# Shaping a minibinder against a Corynebacterium carrier domain

A tyrosine offers a binder both a broad aromatic ring and a hydroxyl for hydrogen bonding. One sits among the hydrophobic and acidic side chains of the site considered here, on a carrier domain-containing protein from Corynebacterium. All structures and outcomes below come from a predictive model, not from measurement, and real binding may differ.

The target, possibly one domain of the full protein: MISPELASIIEEASGLEAEALTPDAKLRELGITSLSMIEIAVRAEDAFGVRLYDDVVYNLQTVGDLAAHIEAETDSPDGA

The starting 70-residue minibinder: SVAEAEKHMSPRAREFRKNLSEEFVEEAKKQGYNPKKVKAGVEELRAQGKRPTASELMAKLQEIAEANPQ

Predicted complex (target, then binder):
């Protein structure tokens, strides 16, 4: 469901295994702290060429939400 | 027009951003950053109604760490 690149980023920043990174998995329940979320976001910005603002990042609840937001930022509405 | 953005921010938006700052500062403190410097840095990045990116936040933390090395 989530891209391999995003899964790798989360695993490296959090130490979680791929099986824990389901789309319904809640980031805060996985133990990902506010600081770790920013670290993940920085790596996602570099990997996907997007900008991730802190207020948006902190409002993401699940792994799937993060993946969907990154995909939306990558697919510019004007570019579609 | 820097100060005008802060004047036009709703009370609810200010409360939300304040709570996010406190969480970030608290977690940075657990990692050994000076919480007063982190709080001041986040407030600086959000001055004038700006929204920092994740990269800008992390760069601020690196700047704070370099100013007060281990």
């Amino acid at each position: 469901m989530i891209s391999p690149e995003l899964a790798s980023i989360i695993e490296e920043a959090s130490g979680l295994e791929a099986e824990a990174l389901t789309p319904d998995a809640k980031l805060r329940e996985l133990g990902i702290t506010s600081l770790s979320m920013i670290e993940i976001a920085v790596r996602a910005e570099d990997a996907f060429g997007v900008r991730l603002y802190d207020d948006v990042v902190y409002n993401l609840q699940t792994v799937g939400d993060l993946a969907a937001h990154i995909e939306a930022e990558t697919d510019s509405p004007d570019g579609a | 027009s820097v100060a005008e953005a802060e004047k036009h921010m709703s009370p609810r938006a200010r409360e939300f951003r304040k709570n996010l700052s406190e969480e970030f500062v608290e977690e940075a403190k657990k990692q050994g950053y000076n919480p007063k410097k982190v709080k001041a840095g986040v407030e600086e990045l959000r001055a004038q109604g700006k929204r920092p990116t994740a990269s800008e936040l992390m760069a601020k933390l690196q700047e704070i760490a370099e100013a007060n090395p281990q």

That tyrosine is the target's Y58. The binder's helix 2 initially lies against it and against target S34, L35 and I38. A binder loop runs along target Y53, D54 and D55, then leads into helix 4, which meets the target helix bearing I38, V42 and E45. Each round edits the best design so far.

## Helix 4 and the loop before it

Round 1 makes A54F. The binder's A54, at the start of helix 4, nestles against target I38, A41 and V42 and shares a backbone hydrogen bond with target L52. Predicted binding is far weaker, and the edit is dropped. The model cannot place this binder with confidence, which suggests that a phenyl ring does not fit where the methyl group sat.

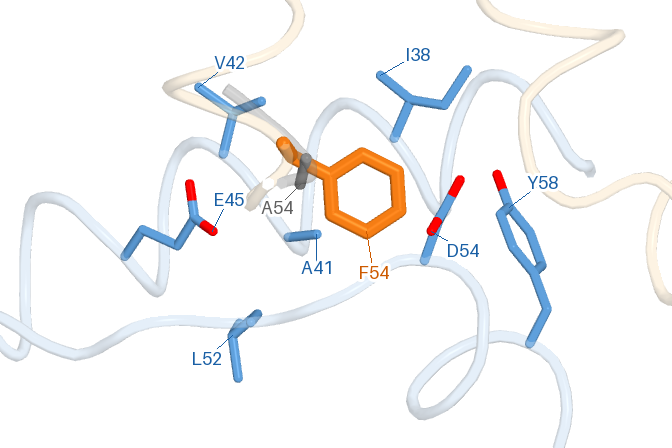
A54F near target I38, A41, V42 and L52, with the old side chain gray, the new one orange and target residues blue. Only one of the repeated predictions is pictured each time, with dashes for its possible hydrogen bonds; the description keeps to bonds found in a majority of the models.

Round 2 tries P52F in the loop, where the proline rests against target D54 and forms a backbone-to-backbone hydrogen bond with it. Predicted affinity is about the same, so the starting design stays. The phenylalanine keeps both contacts and adds a backbone hydrogen bond to target D54, which also gains a salt bridge with binder R17. Extra contacts evidently need not bring an advantage.

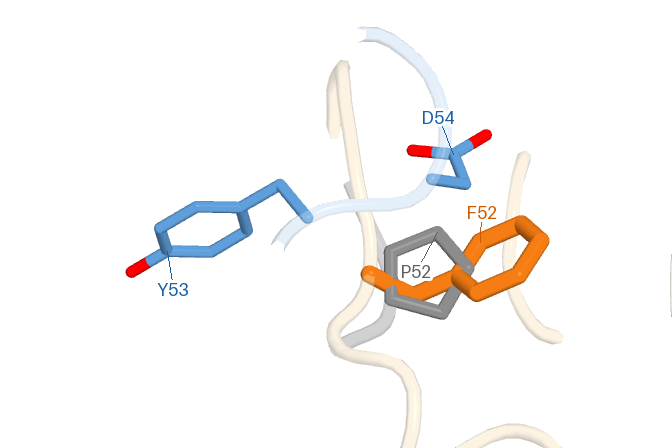
P52F beside target Y53 and D54.

Round 3 combines R12Q/P52F/Q62K. Of the old residues, only P52 touches the target steadily, at D54. The combination is computed to be neutral and is not kept. Binder F52 holds the proline's contacts, while Q12 in helix 2 and K62 in helix 4 find no lasting partner.

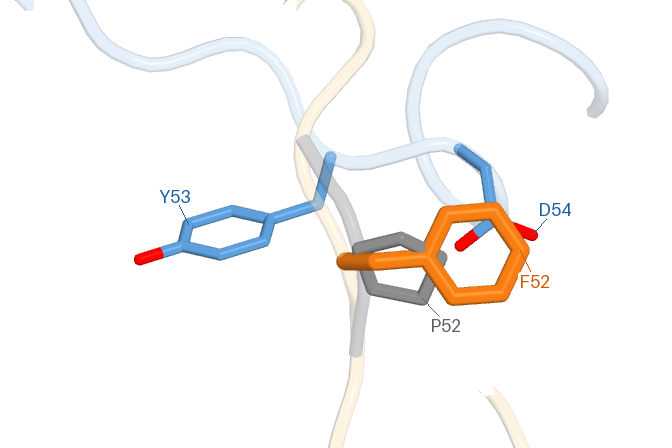
The P52F edit of this combination, with target Y53 and D54.

## The binder's helices and the surface from S34 to D54

Round 4 introduces V2P/V42L/A65M in helices 1, 3 and 4, replacing residues that have no stable contact with the target. The variant outperforms the starting design in silico, and all three edits carry forward.

The new residues also stay off the interface, but the binder shifts its pose. Its F16 now meets target S34 and M37, and its R12 reaches target Q61. Meanwhile binder F24 leaves target L35 and I38, and binder E23 loses a hydrogen bond to target S34. Altered packing within the binder may explain the move, though no single edit can be credited.

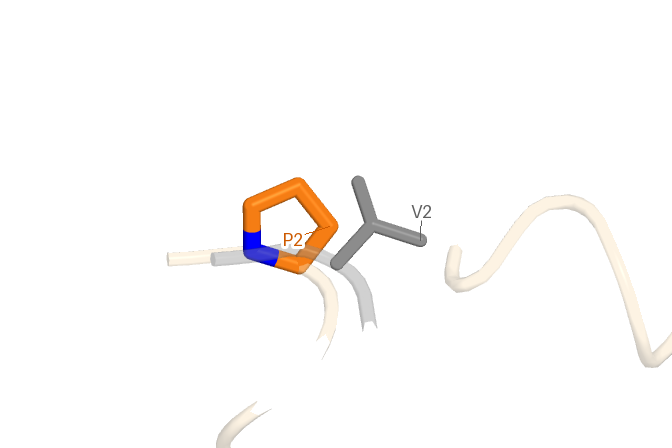
V2P, with the old binder laid onto the new pose and no target residue near enough to draw.

Round 5 makes F16Y in helix 2, adding a hydroxyl to a ring that lies among target S34, M37, I38 and Y58. Predicted affinity is lower, and phenylalanine stays. Of those partners the tyrosine retains only Y58, and binder L20 and E23 lose contacts with target L35. A hydroxyl is costly to bury without a partner, so it probably suits this largely nonpolar patch poorly.

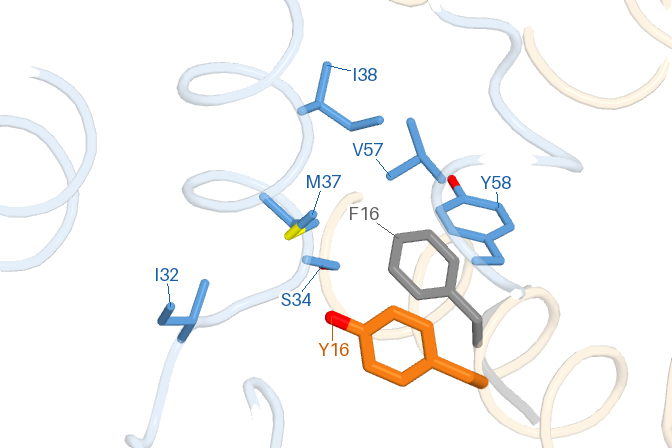
F16Y among target S34, M37, I38 and Y58.

Round 6 returns to P52F, with the proline still touching target D54 and bonded to its backbone. This time the edit is computed to be favorable, and it is kept. Binder F52 preserves the backbone pairing and trades the packing for another backbone hydrogen bond to D54, while the backbone of binder A54 gains one to target E45.

Unlike proline, phenylalanine has a backbone NH to donate, which may matter more than its ring. A similar bond brought no benefit in round 2, however, so its value seems to depend on the surrounding design and pose.

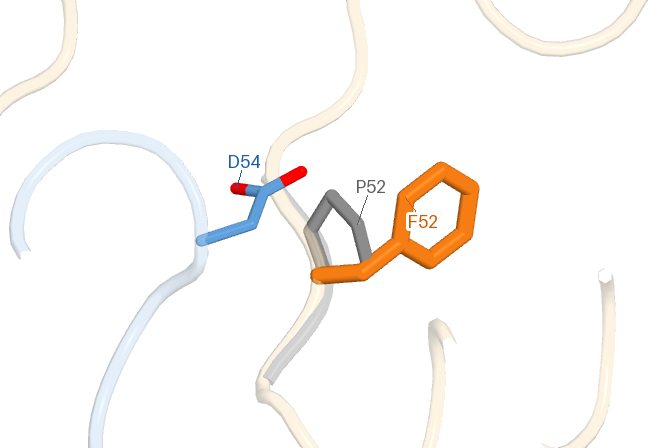
P52F next to target D54.

## Around target Y58 and N59

Round 7 tests R17Q in helix 2, where the arginine leans on target Y58. Predicted binding is essentially unchanged, and R17 remains. Glutamine touches the same tyrosine, suggesting that this contact does not need a positive charge.

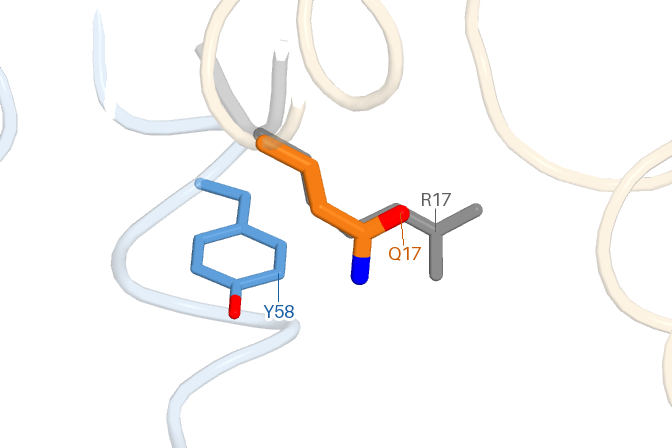
R17Q against target Y58.

Round 8 makes R12Q/S21E/A47K. Binder R12 touches target Q61 and sits near the positive charge of target R28, while binder S21 and A47 have no regular partner on the target. Predicted affinity is higher, and this becomes the best design so far.

Binder Q12 lies against target N59 and hydrogen bonds to the backbone of target Y58, N59 and L60, and binder R17 gains a hydrogen bond to Y58. Exchanging charge repulsion for hydrogen bonds is a plausible cause, as E21 and K47 stay off the interface, but the edits are not tested separately. In round 3, before the pose shifted, the same glutamine made no steady contact.

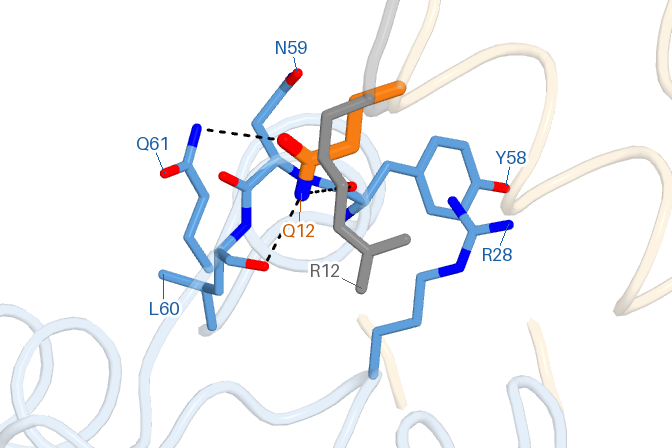
R12Q with target R28, Y58, N59, L60 and Q61.

Round 9 applies A13S/T53L/L57W. In the binder, A13 touches target Y58, T53 lies along target R51 and Y53, and L57 meets target I38. The set underperforms by a wide margin in silico and is discarded.

Each new residue keeps those partners. The serine adds a hydrogen bond to target N59, and the tryptophan bonds to target D54 and Y58, yet binder Q12 and R17 lose their hydrogen bonds to Y58. The bulky indole may disturb the arrangement around that tyrosine, although the other edits could contribute.

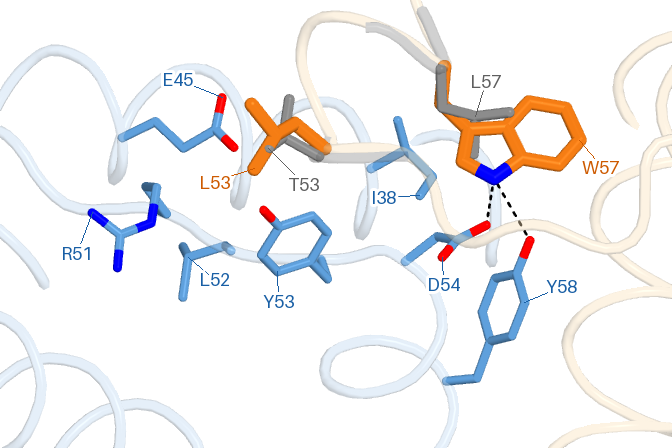
T53L and L57W near target I38, R51, Y53, D54 and Y58.

## Along helix 2 and across to target D55

Round 10 tries E23W. The binder's glutamate touches target S34 and hydrogen bonds to the backbone of S34 and L35. The edit is computed to be strongly unfavorable, so E23 stays. Tryptophan merely rests on target L35, and farther away binder M9 and R17 lose interactions with target Y58. The first turn of a helix typically exposes backbone NH groups, and a carboxylate can probably satisfy them here as an indole cannot.

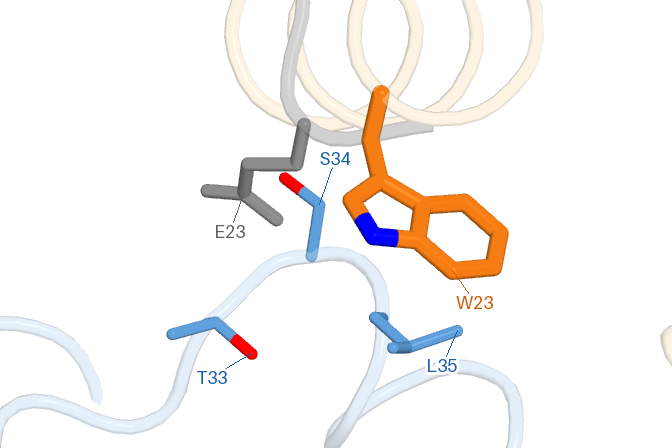
E23W beside target T33, S34 and L35.

Round 11 makes A13I, enlarging a side chain that sits against target Y58. Predicted binding is weaker, and alanine is retained. Isoleucine reaches both target Y58 and N59, but its binder neighbors give way: M9 leaves Y58, S10 loses its hydrogen bond to N59, and Q12 no longer lies against N59. A small residue seems to let this stretch approach the target closely.

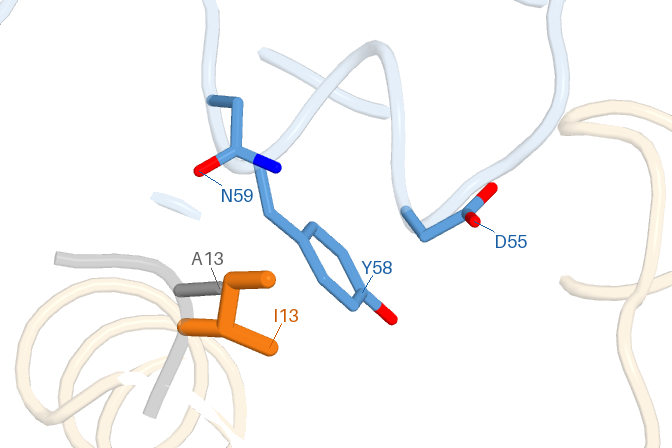
A13I with target D55, Y58 and N59.

Round 12 brings A13E/E15S/R51E. Binder A13 contacts target Y58, binder E15 only grazes target R28, and binder R51 lies against target Y53 and D55, forming a salt bridge with the latter. The variant underperforms in silico and is set aside.

The new E13 still touches Y58, and S15 has no steady partner. Binder E51 keeps Y53 but puts a negative charge near target D55. That repulsion is a likely cost, though hydrogen bonds from binder S10, Q12 and F16 also disappear.

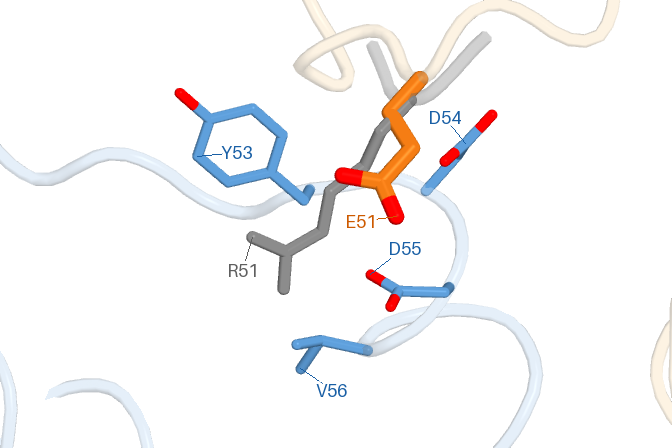
R51E near target Y53, D54 and D55.

## Target I38 and its surroundings

Round 13 tests E23R/S55A/L57V. Binder E23 bonds to the backbone of target S34 and L35, S55 bonds to target E45 through both side chain and backbone, and L57 touches target I38. Predicted affinity is much lower, and none of the edits is kept.

The arginine only brushes target T33 and L35, the alanine keeps just the backbone bond to E45, and the valine touches target I38 and D54. Binder Q12 also loses part of its hold. Removing hydrogen bonds at separate sites probably adds up, but each edit's share is unknown.

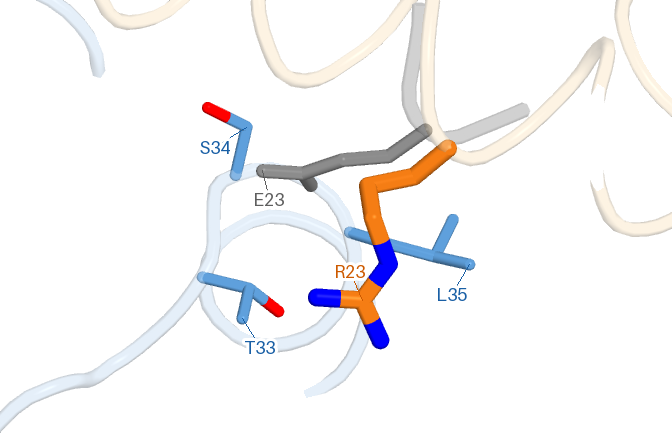
E23R beside target T33, S34 and L35.

Round 14 makes F16V/K50M/F52Y. The ring of binder F16 spans target S34, M37, I38 and Y58, while in the loop K50 skims target D54 and F52 bonds to it through the backbone. The combination is computed to be unfavorable and is dropped.

Valine keeps a backbone hydrogen bond to S34 and the contact with Y58, but no longer reaches M37 or I38. Binder M50 has no lasting contact, and Y52 keeps only the backbone pairing with D54. Poorer coverage of the hydrophobic patch is one reasonable explanation.

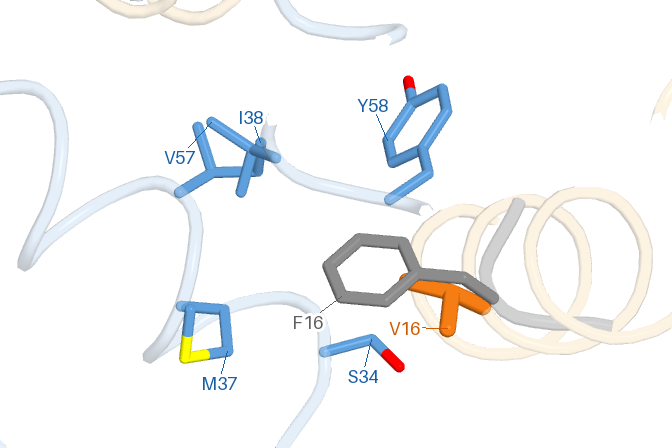
F16V among target S34, M37, I38 and Y58.

Round 15 introduces E23D/A54E/L57I. Beforehand, binder E23 holds the backbone of target S34 and L35, A54 sits against target A41 and V42, and L57 meets target I38. Predicted binding is much weaker, leaving the best design so far in place.

The shorter aspartate bonds to S34 but not L35. The new glutamate keeps its backbone bonds but leaves V42 and extends to target D54 and V57, while the isoleucine exchanges I38 for D54. A carboxylate wedged near acidic target residues could be costly, as could the lost contacts.

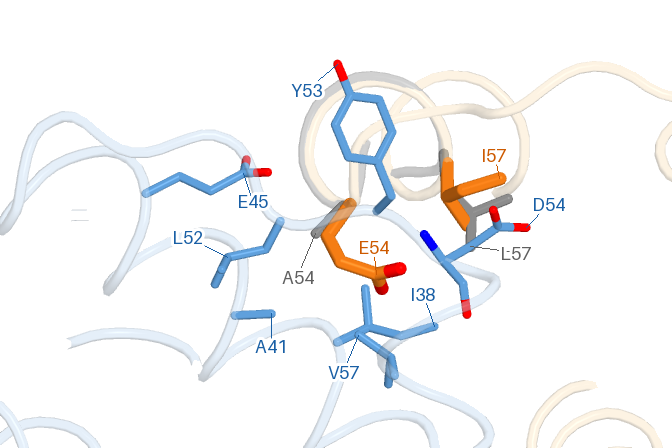
A54E and L57I with target I38, A41, E45, L52, D54 and V57.

Round 16 tries L57V alone, shortening the helix 4 residue that touches target I38. It underperforms in silico, and leucine stays. Valine contacts target D54 instead, and binder Q12 and R17 lose their hydrogen bonds to target Y58. Since valine did reach I38 in round 13, as did tryptophan in round 9, leucine's advantage may lie in meeting I38 without unsettling helix 2.

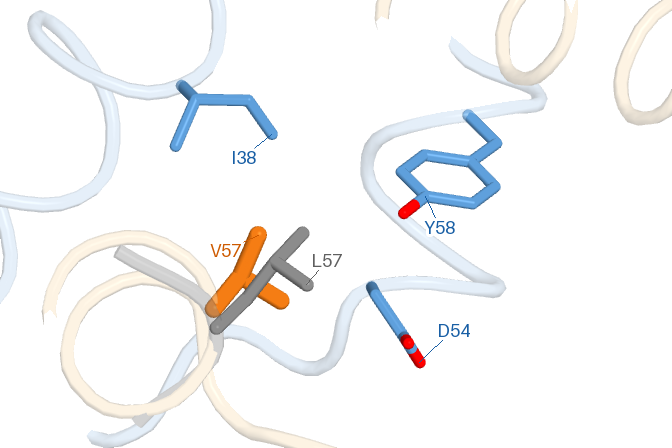
L57V near target I38, D54 and Y58.

Round 17 combines A13I/E23F/A54V. The binder's A13 touches target Y58, its E23 bonds to the backbone of target S34 and L35, and its A54 meets target A41 and V42. Predicted affinity is far lower, and the edits are rejected.

Isoleucine touches target D55 and Y58, and phenylalanine rests on L35 without the glutamate's hydrogen bonds. Valine contacts more of the target but loses the backbone bond to target E45. In line with the single edits at these positions, added hydrophobic bulk appears to be a poor substitute for close fit and polar bonds.

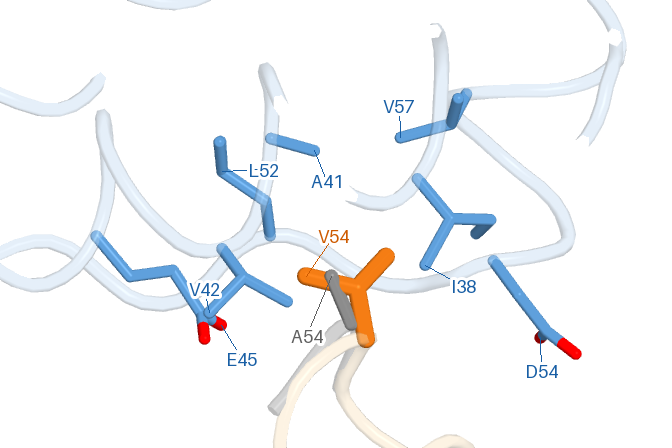
A54V among target I38, A41, V42, E45, L52 and D54.

## The interface as a whole

The overall best design is the one from round 8. It carries V2P/R12Q/S21E/V42L/A47K/P52F/A65M, and its predicted binding is far stronger than that of the starting design, with a confidently modelled interface.

Its sequence: SPAEAEKHMSPQAREFRKNLEEEFVEEAKKQGYNPKKVKAGLEELRKQGKRFTASELMAKLQEIMEANPQ

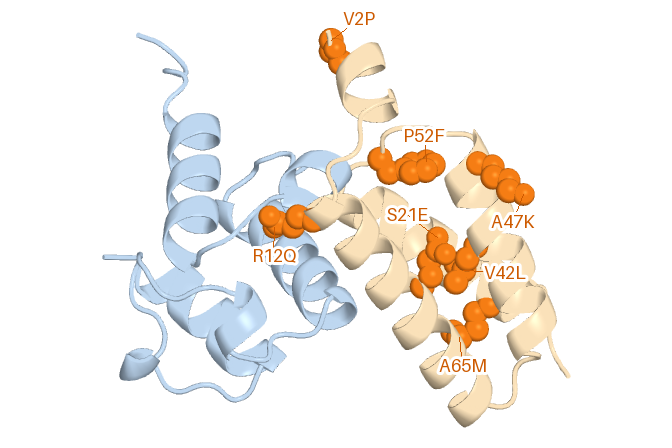
The final complex, with the target pale blue, the binder pale orange and side chains that differ from the start as orange spheres.

The predictions favor a hydrophobic center of well-matched shapes: phenylalanine at binder position 16, across target M37, I38 and Y58, and leucine at 57, against I38. Binder L20, F24 and M58 complete this surface, though they are untested. At binder positions 13 and 54 the predictions favor alanine, apparently because the chains come close there.

Around that center they favor precise polar contacts. Glutamate at binder position 23 meets the backbone of target S34 and L35, and in the final pose phenylalanine is preferred to proline at 52, where the backbone bonds to target D54. Evidence from combined edits also supports glutamine at 12 for the target backbone from Y58 to L60, arginine at 51 for target D55, and serine at 55 for target E45.

The predictions argue against bulk at binder positions 13 and 54, a hydroxyl on the ring at 16, replacing E23 or L57 and, more tentatively, an acid facing target D55. They tend to disfavor new contacts that cost the existing hydrogen bonds around target Y58.